Substitutions in an antibody Fv against bacterial elongation factor P

The target is bacterial elongation factor P, a translation factor, and the sequence used may cover only part of it.

Target: MQKFIGIGQKGQAFARVKLRRLLTGTRVEKTFKSTDSAEGADVADMNLTFLYSDGEFWHFMNNTTFEQLAADEKAVGDNAKWLLDQAECIVTLWNGQPISVTPPNFVELEVVETDPGLKGDTAGTGGKPATLSTGAVVKVPLFVQIGEVIKVDTRSGEYVSRVK

Starting Fv: VH: EVQLVESGGGLVKPGGSLKLSCTASGFTFRIRSMSWVRQTPEKRLEWVAFISHSGRIIYYPDTVKGRFTISRDNAENTLYLQMSSLKSEDTAIYYCAREYGMHFAYWGLGTTLTVSS VL: DIQMTQSPSSLSASLGGRVTITCKASQDIYRYLAWYQHKPGKGPRLLIHYTSTLQPGIPSRFSGSGSGRDYSFSISNLEPEDVATYYCLQNHFQTSFGAGTKLELK

Computed backbone of the complex, before any changes:
Amino acid sequence: MQKFIGIGQKGQAFARVKLRRLLTGTRVEKTFKSTDSAEGADVADMNLTFLYSDGEFWHFMNNTTFEQLAADEKAVGDNAKWLLDQAECIVTLWNGQPISVTPPNFVELEVVETDPGLKGDTAGTGGKPATLSTGAVVKVPLFVQIGEVIKVDTRSGEYVSRVK
Amino acid sequence: EVQLVESGGGLVKPGGSLKLSCTASGFTFRIRSMSWVRQTPEKRLEWVAFISHSGRIIYYPDTVKGRFTISRDNAENTLYLQMSSLKSEDTAIYYCAREYGMHFAYWGLGTTLTVSS
Amino acid sequence: DIQMTQSPSSLSASLGGRVTITCKASQDIYRYLAWYQHKPGKGPRLLIHYTSTLQPGIPSRFSGSGSGRDYSFSISNLEPEDVATYYCLQNHFQTSFGAGTKLELK
């Protein structure tokens, strides 16, 4: 679950604001002068469409204006494994810079690797790991085969159904 | 190896229609967005149509909107451009291109449309 | 409606030399600038995207830089195979191309 603490100016004076992994992927603590009369952090959520990644940046577009912006690995984090071309995402901006990416609640991804549907020592679950086209690994029912497209809940990482 | 092969170009009178095709191989066509890009006789390049992998998202510039229709057949790995109400300004080499964020990683060899009376 | 002013329209250079081509956008394009090589009878070839990121398989003698409205593309150690027309493309807004630069060897 992503968590972020924005930088803001509230009331008279602010001395200290915590910044967490959300901005840099590391823990930092910064002190700000109360005399900085500029407004605090401008945090906004935008609905953007994922286009592609070159391994360094993930590129998103506003479908109405065609305007693109780039999010780095720290902003995308583990959610990179859910992103397909044209996925509709929420991109959170801090002062115009992407700091987090929320994938669609559900994605449909192809199974590229999984074991035969053997009933094994997976402690009464009856499931098996499957590797998806994006590299994500999801536990699936034993009947799921290579080449099938499955629906996954990206919030829990759980299999939902097959897609025909 | 990625291959994109356009066909269907030719000579058409103003006001006429023509349908271009592009056959794709060497990659999984059904998961890739595609575009058409044209090069005018003056050697200028212009983007003319976009279609998402599913076909649900389509964009055109104003210069061709209402006259051109992009479509795809994922079962046949084929991209199409239906052009109508053709004008002399549509004379160009038309390239099929694989999308990469509204720029184009792979292009075909092109097929030529000439609109002339 | 972003205009891309590409300069020069043509140039001549010697083998082993270095050339620089520029593109100026009518507005800030936030580094969304790509460079293409186009030879007759072939489709354009993507060399560089997002200002400076080389495509796989493109030699490091090709380079790009810039920010804001002003972008540059350079070829060092020119080879005969570099004879081509080069185009910039912006994709921060609706995609538009520069007018092209024809490169010839002396």
């Amino acid at each position: 679950m992503q968590k972020f603490i924005g930088i803001g100016q509230k009331g008279q004076a602010f001395a200290r604001v915590k910044l967490r992994r959300l901005l840099t992927g590391t823990r930092v603590e910064k002190t700000f002068k109360s005399t900085d009369s500029a407004e605090g952090a401008d945090v906004a959520d935008m609905n953007l469409t994922f286009l592609y990644s070159d391994g360094e940046f993930w590129h998103f577009m506003n479908n109405t204006t065609f305007e693109q912006l780039a999010a780095d690995e720290k902003a995308v984090g583990d959610n990179a494994k859910w992103l397909l071309d044209q996925a509709e995402c929420i991109v959170t901006l801090w002062n115009g810079q992407p700091i987090s990416v929320t994938p669609p609640n559900f994605v449909e991804l192809e199974v590229v690797e999984t074991d035969p549907g053997l009933k094994g020592d997976t402690a009464g679950t009856g499931g098996k790991p499957a590797t998806l086209s994006t590299g994500a690994v999801v536990k699936v029912p034993l009947f799921v085969q290579i080449g099938e497209v499955i629906k996954v809940d990206t919030r829990s990482g759980e299999y939902v159904s097959r897609v025909k | 190896e990625v291959q994109l092969v356009e066909s269907g170009g030719g000579l058409v009178k103003p006001g006429g229609s023509l349908k271009l095709s592009c056959t794709a191989s060497g990659f999984t066509f059904r998961i890739r967005s595609m575009s058409w890009v044209r090069q005018t006789p003056e050697k200028r390049l212009e983007w003319v149509a976009f279609i998402s992998h599913s076909g649900r998202i389509i964009y055109y510039p104003d210069t061709v909107k209402g006259r051109f229709t992009i479509s795809r057949d994922n079962a046949e790995n084929t991209l199409y451009l239906q052009m109508s109400s053709l004008k002399s300004e549509d004379t160009a080499i038309y390239y099929c291109a694989r999308e990469y964020g509204m720029h184009f990683a792979y292009w075909g060899l092109g097929t030529t449309l000439t609109v002339s009376s | 409606d972003i205009q891309m002013t590409q300069s020069p329209s043509s140039l001549s250079a010697s083998l082993g030399g270095r050339v620089t081509i520029t593109c100026k956008a009518s507005q800030d394009i936030y580094r969304y600038l790509a460079w293409y090589q186009h030879k007759p009878g072939k489709g354009p070839r993507l060399l560089i995207h997002y200002t400076s990121t080389l495509q796989p398989g493109i030699p490091s003698r090709f380079s790009g830089s810039g920010s804001g409205r002003d972008y540059s593309f350079s070829i060092s150690n020119l080879e005969p195979e570099d004879v081509a027309t080069y185009y910039c493309l912006q994709n921060h807004f609706q995609t538009s191309f520069g007018a092209g630069t024809k490169l010839e060897l002396k």

Residues are numbered sequentially along each chain, not by an antibody scheme. Every structure and binding outcome here comes from prediction, with nothing measured.

The starting Fv sits on the target's strands and their adjoining loops. Heavy-chain CDR-H1 and CDR-H2 meet target Asp85, Gln86 and Glu110, heavy-chain Tyr59 reaches target Met61, Asn63 and Phe66, and CDR-H3 rests against target Tyr52. Light-chain CDR-L1 and CDR-L3 follow the target strand from Phe66 to Ala70, while light-chain His49 and Tyr50 lie by target Asp54 and Phe57. Each step is compared with the baseline, the best design so far.

The first step pairs heavy-chain Y59S with light-chain Y32N, and the variant is predicted to bind more weakly. In the baseline, heavy-chain Tyr59 packs against target Met61 and Phe66 and hydrogen-bonds to Asn63. Light-chain Tyr32 lies against target His59, Gln68 and Leu69, with hydrogen bonds to His59 and the backbone of Leu69 and Ala70. Smaller polar side chains may fail to cover these surfaces, but the variant cannot be placed reliably and the two effects cannot be separated. Neither substitution is kept.

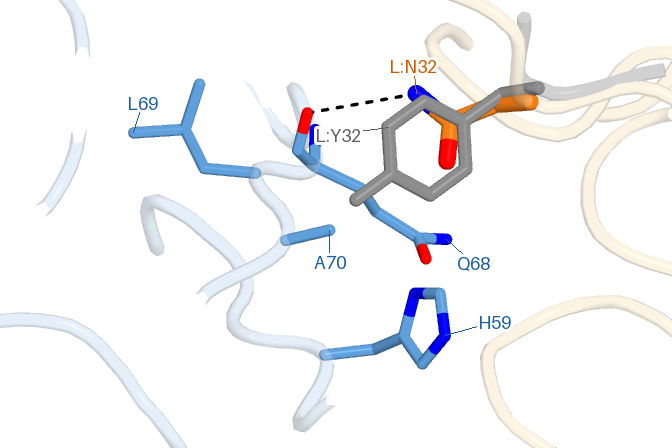
Light-chain Y32N beside target His59, Gln68, Leu69 and Ala70, with the old side chain gray, the new one orange and target residues blue. Throughout, dashed lines are the polar contacts of just the one model drawn; the text counts only contacts that most of the models share.

With heavy-chain Y100G, in CDR-H3, the modelled interaction gets weaker. Tyr100 packs against target Tyr52, and glycine has no side chain to offer that ring. No dependable pose emerges, so lost packing and a looser loop are only possible explanations. The baseline stands.

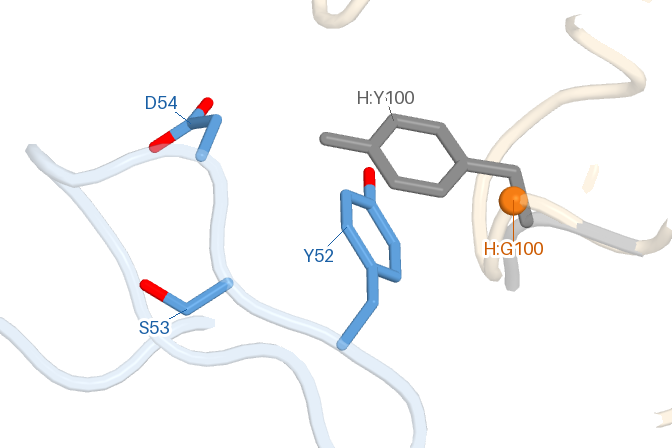
Heavy-chain Y100G, laid onto the earlier design's pose, near target Tyr52, Ser53 and Asp54.

Heavy-chain Y59S on its own is expected to give a weaker binder. Serine keeps a hydroxyl but lacks the reach of the tyrosine that spans target Met61, Asn63 and Phe66. The placement is again uncertain, leaving the cause open. This substitution is enough for a setback without light-chain Y32N, and it is dropped.

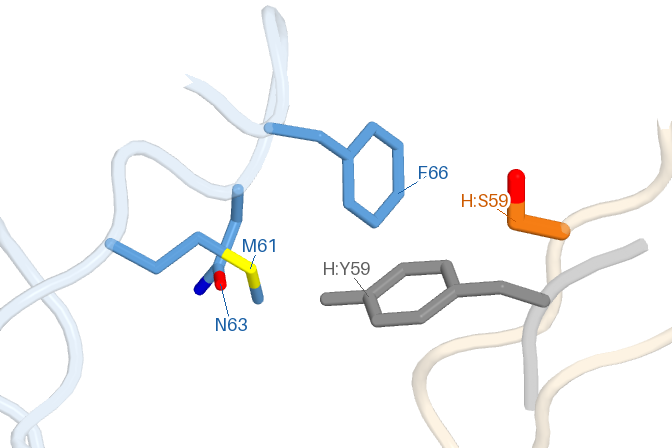
Heavy-chain Y59S with target Met61, Asn63 and Phe66.

Next comes light-chain T53K, in CDR-L2, and the Fv is predicted to bind more tightly. Threonine only grazes target Asp54, whereas lysine packs against Asp54 and Glu56 and forms a salt bridge with Glu56. A long, positively charged side chain appears to suit this acidic loop. The variant becomes the baseline.

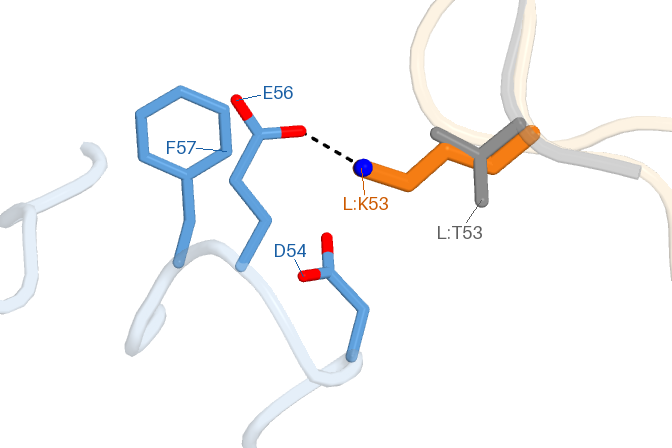
Light-chain T53K with target Asp54, Glu56 and Phe57.

Heavy-chain Y59G leaves predicted binding about the same. The tyrosine's packing and its hydrogen bond to target Asn63 disappear, and glycine just brushes target Phe66, which also loses light-chain Gln94. Other heavy-chain residues may compensate: Phe50 now packs against target Phe66, Ile57 meets target Asn63, and Arg56 forms a salt bridge with target Glu88. The ring is therefore dispensable in this setting. The contacts do not show why serine fared differently, though it was tried on an earlier baseline. Tyr59 stays.

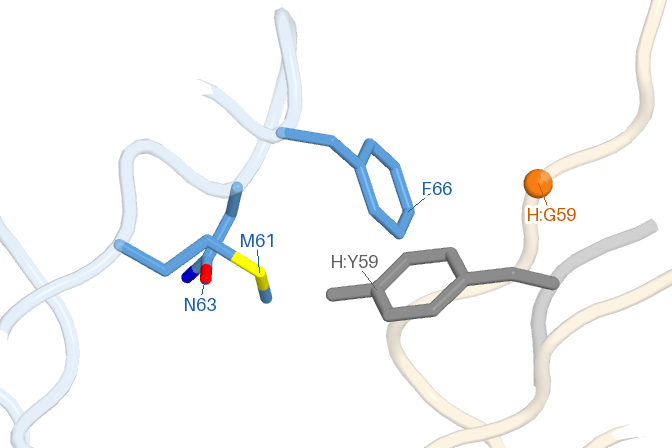
Heavy-chain Y59G with target Met61, Asn63 and Phe66.

The modelled interaction gets stronger with heavy-chain Y100L. Leucine packs against target Tyr52 just as tyrosine does, so the contacts do not explain the gain. Taken with the glycine result, this suggests that the site wants a hydrophobic side chain, which need not be aromatic. Leu100 joins the baseline.

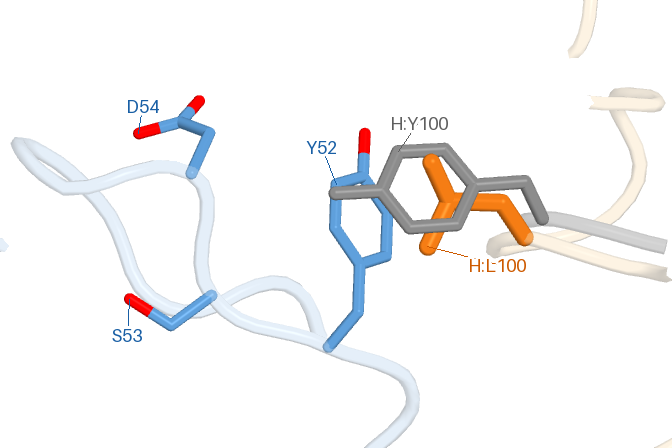
Heavy-chain Y100L with target Tyr52, Ser53 and Asp54.

Heavy-chain Y59F/G101N is expected to be a much weaker binder. Phenylalanine lacks the hydroxyl for the hydrogen bond to target Asn63. Asparagine adds a side chain in CDR-H3, where the Gly101 backbone hydrogen-bonds to target Gln68. Since position 59 tolerates losing its whole side chain, suspicion leans toward position 101, but there is no trustworthy pose and neither substitution is isolated. Both are discarded.

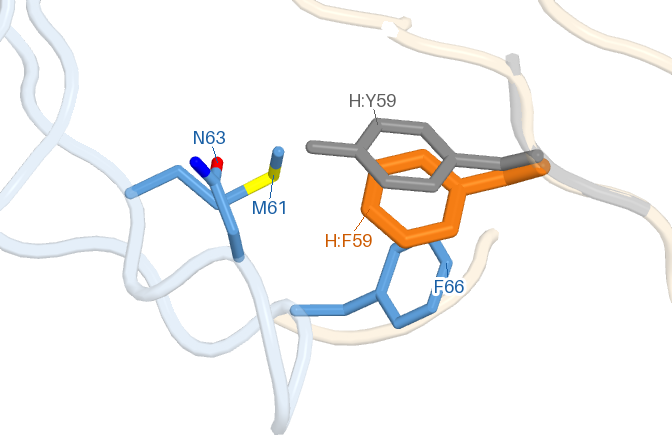
Heavy-chain Y59F, laid onto the earlier design's pose, with target Met61, Asn63 and Phe66.

Combining heavy-chain S52H with light-chain Y32Q makes the modelled interaction far weaker. Heavy-chain Ser52 has only a glancing contact with target Gln86, and histidine might crowd that spot. Glutamine at light-chain 32 can hydrogen-bond, but has no flat ring to lay against target His59, Gln68 and Leu69. The complex is too uncertain to tell which matters, and the baseline is unchanged.

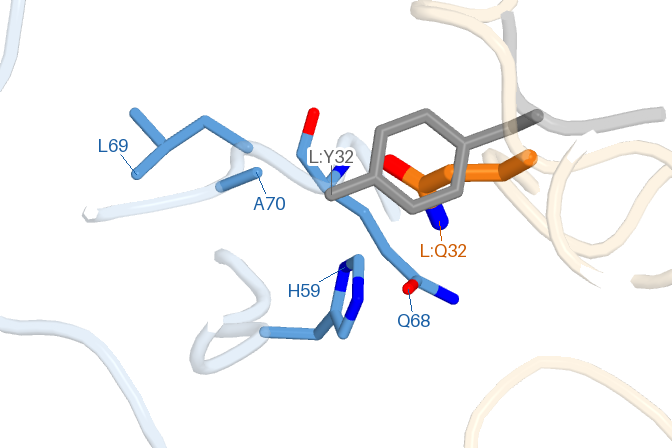
Light-chain Y32Q, laid onto the earlier design's pose, with target His59, Gln68, Leu69 and Ala70.

With heavy-chain G101V, the Fv is predicted to bind much more weakly. Glycine brings its backbone close enough to hydrogen-bond to target Gln68, and the valine variant finds no reliable placement. A side chain here may clash, or may forbid a loop shape open to glycine, and either would also fit the asparagine variant. Gly101 is retained.

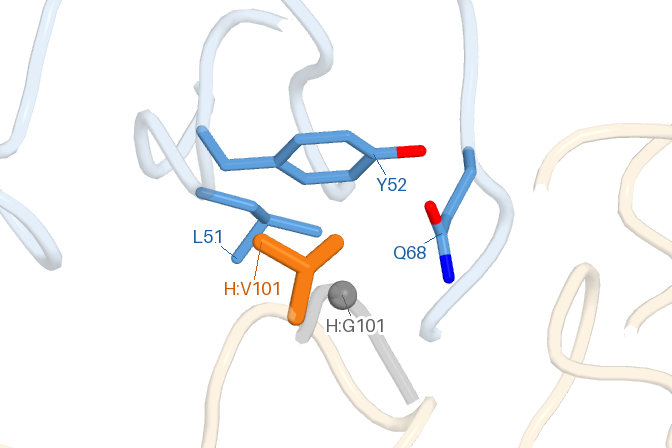
Heavy-chain G101V with target Leu51, Tyr52 and Gln68.

Heavy-chain I57K/H103N is expected to be a stronger binder. Ile57, in CDR-H2, merely packs against target Gln86. Lysine hydrogen-bonds to target Thr49 and to both the side chain and backbone of Gln86, and forms a salt bridge with Glu88. In CDR-H3, Asn103 gives up the histidine's packing on target Tyr52 and makes no lasting contact, while light-chain His49 now rests on that ring. Heavy-chain His53 also gains packing and a hydrogen bond to the backbone at target Asp85. The lysine's fit to a polar, acidic patch is a plausible cause, but the credit belongs to the pair, and both enter the baseline.

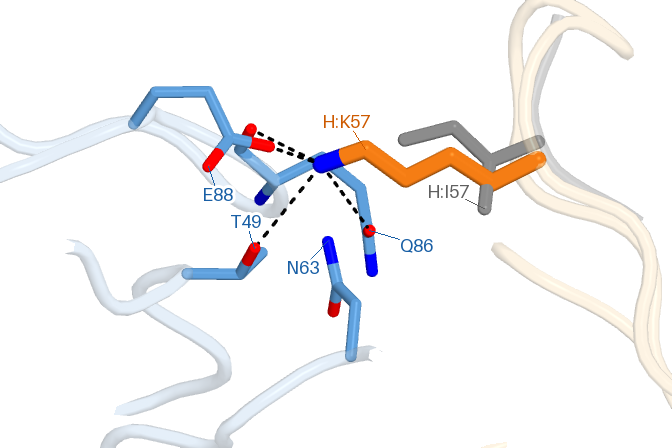
Heavy-chain I57K with target Thr49, Asn63, Gln86 and Glu88.

After light-chain H92Y, in CDR-L3, the modelled interaction is much weaker. His92 hydrogen-bonds to the backbone of target Gln68, partly through its own backbone, whereas tyrosine only packs against Glu67 and Gln68. Farther away, heavy-chain His53 loses its hydrogen bond to target Asp85, and heavy-chain Tyr59 loses target Asn63. Light-chain Phe93 gains packing on target Thr65 and Phe66, and light-chain His49 on target Asp54. The larger ring seems to shift the Fv, trading hydrogen bonds for less useful packing. His92 stays.

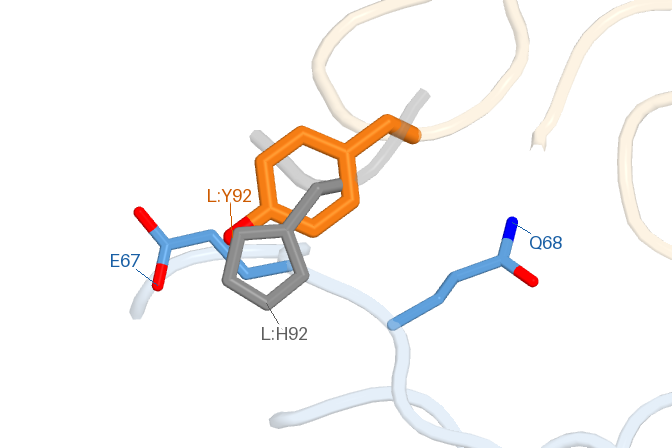
Light-chain H92Y with target Glu67 and Gln68.

Heavy-chain R56K, in CDR-H2, makes no appreciable difference to predicted binding. Neither side chain holds a steady contact with the target, and the positive charge is preserved, which probably explains the tolerance. The baseline keeps Arg56.

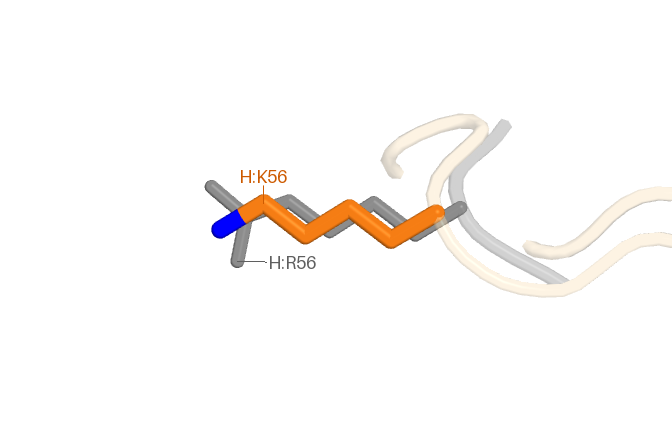
Heavy-chain R56K, with no target residue near enough to be drawn.

Light-chain K53T restores the starting residue, and the variant is predicted to bind more weakly. Threonine still packs against target Asp54, but the packing and salt bridge with Glu56 vanish. This mirrors the earlier gain and supports a role for the charge pair on the current baseline too. Lys53 remains.

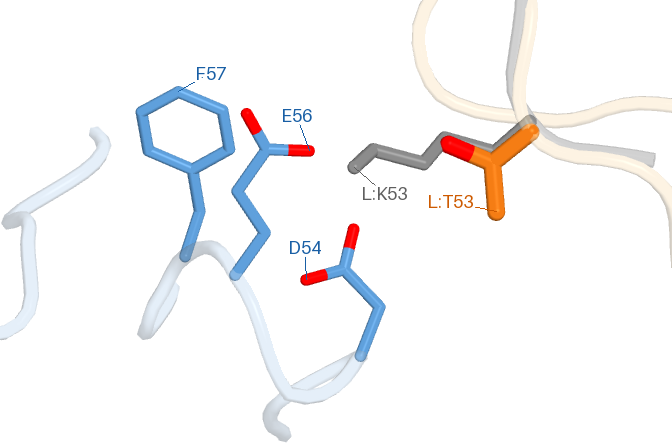
Light-chain K53T with target Asp54, Glu56 and Phe57.

Heavy-chain H53K together with light-chain H92Y is expected to yield a far weaker binder. Lysine at heavy-chain 53 keeps the histidine's packing on target Gln86 but loses its contacts with Asp85. Light-chain Tyr92 again forfeits the hydrogen bonds to target Gln68 and packs against Glu67, while light-chain Phe93 reaches target Thr65. Hydrogen bonds from heavy-chain Ser33 to target Asp85 and from heavy-chain Lys57 to target Gln86 also go. H92Y alone causes a large predicted loss, so the effect of H53K is unresolved. Neither is adopted.

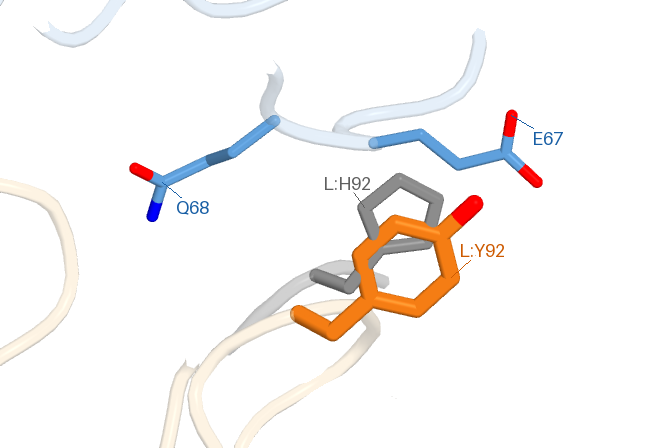
Light-chain H92Y, as part of the paired substitution, with target Glu67 and Gln68.

The best design overall carries heavy-chain I57K/Y100L/H103N and light-chain T53K. It is predicted to bind much more tightly than the start, with moderate confidence in the modelled interface.

Final Fv: VH: EVQLVESGGGLVKPGGSLKLSCTASGFTFRIRSMSWVRQTPEKRLEWVAFISHSGRKIYYPDTVKGRFTISRDNAENTLYLQMSSLKSEDTAIYYCARELGMNFAYWGLGTTLTVSS VL: DIQMTQSPSSLSASLGGRVTITCKASQDIYRYLAWYQHKPGKGPRLLIHYTSKLQPGIPSRFSGSGSGRDYSFSISNLEPEDVATYYCLQNHFQTSFGAGTKLELK

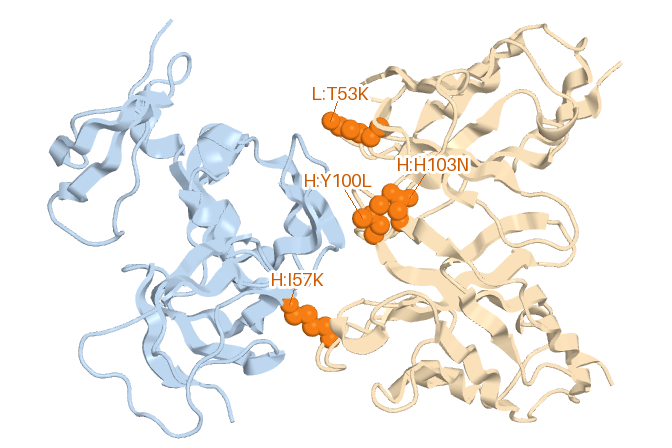
The whole final complex, with the target pale blue, the binder pale orange and side chains that differ from the start as orange spheres.

The predictions favor a binder that preserves the hydrogen bonds around target Gln68, with glycine at heavy-chain 101 and histidine at light-chain 92. Light-chain Tyr32 covers the same strand and is best retained, although it was only replaced alongside other substitutions. Target Tyr52 favors a hydrophobic partner at heavy-chain 100, with leucine the best tried. The acidic edges favor long, positive side chains that reach them: lysine at light-chain 53 for target Glu56 and, on evidence shared with heavy-chain H103N, lysine at heavy-chain 57 for target Glu88. Heavy-chain 56 accepts arginine or lysine, and heavy-chain 59 accepts tyrosine or glycine. The predictions argue against serine at heavy-chain 59, glycine at heavy-chain 100, added bulk at heavy-chain 101, a return to threonine at light-chain 53, and tyrosine at light-chain 92.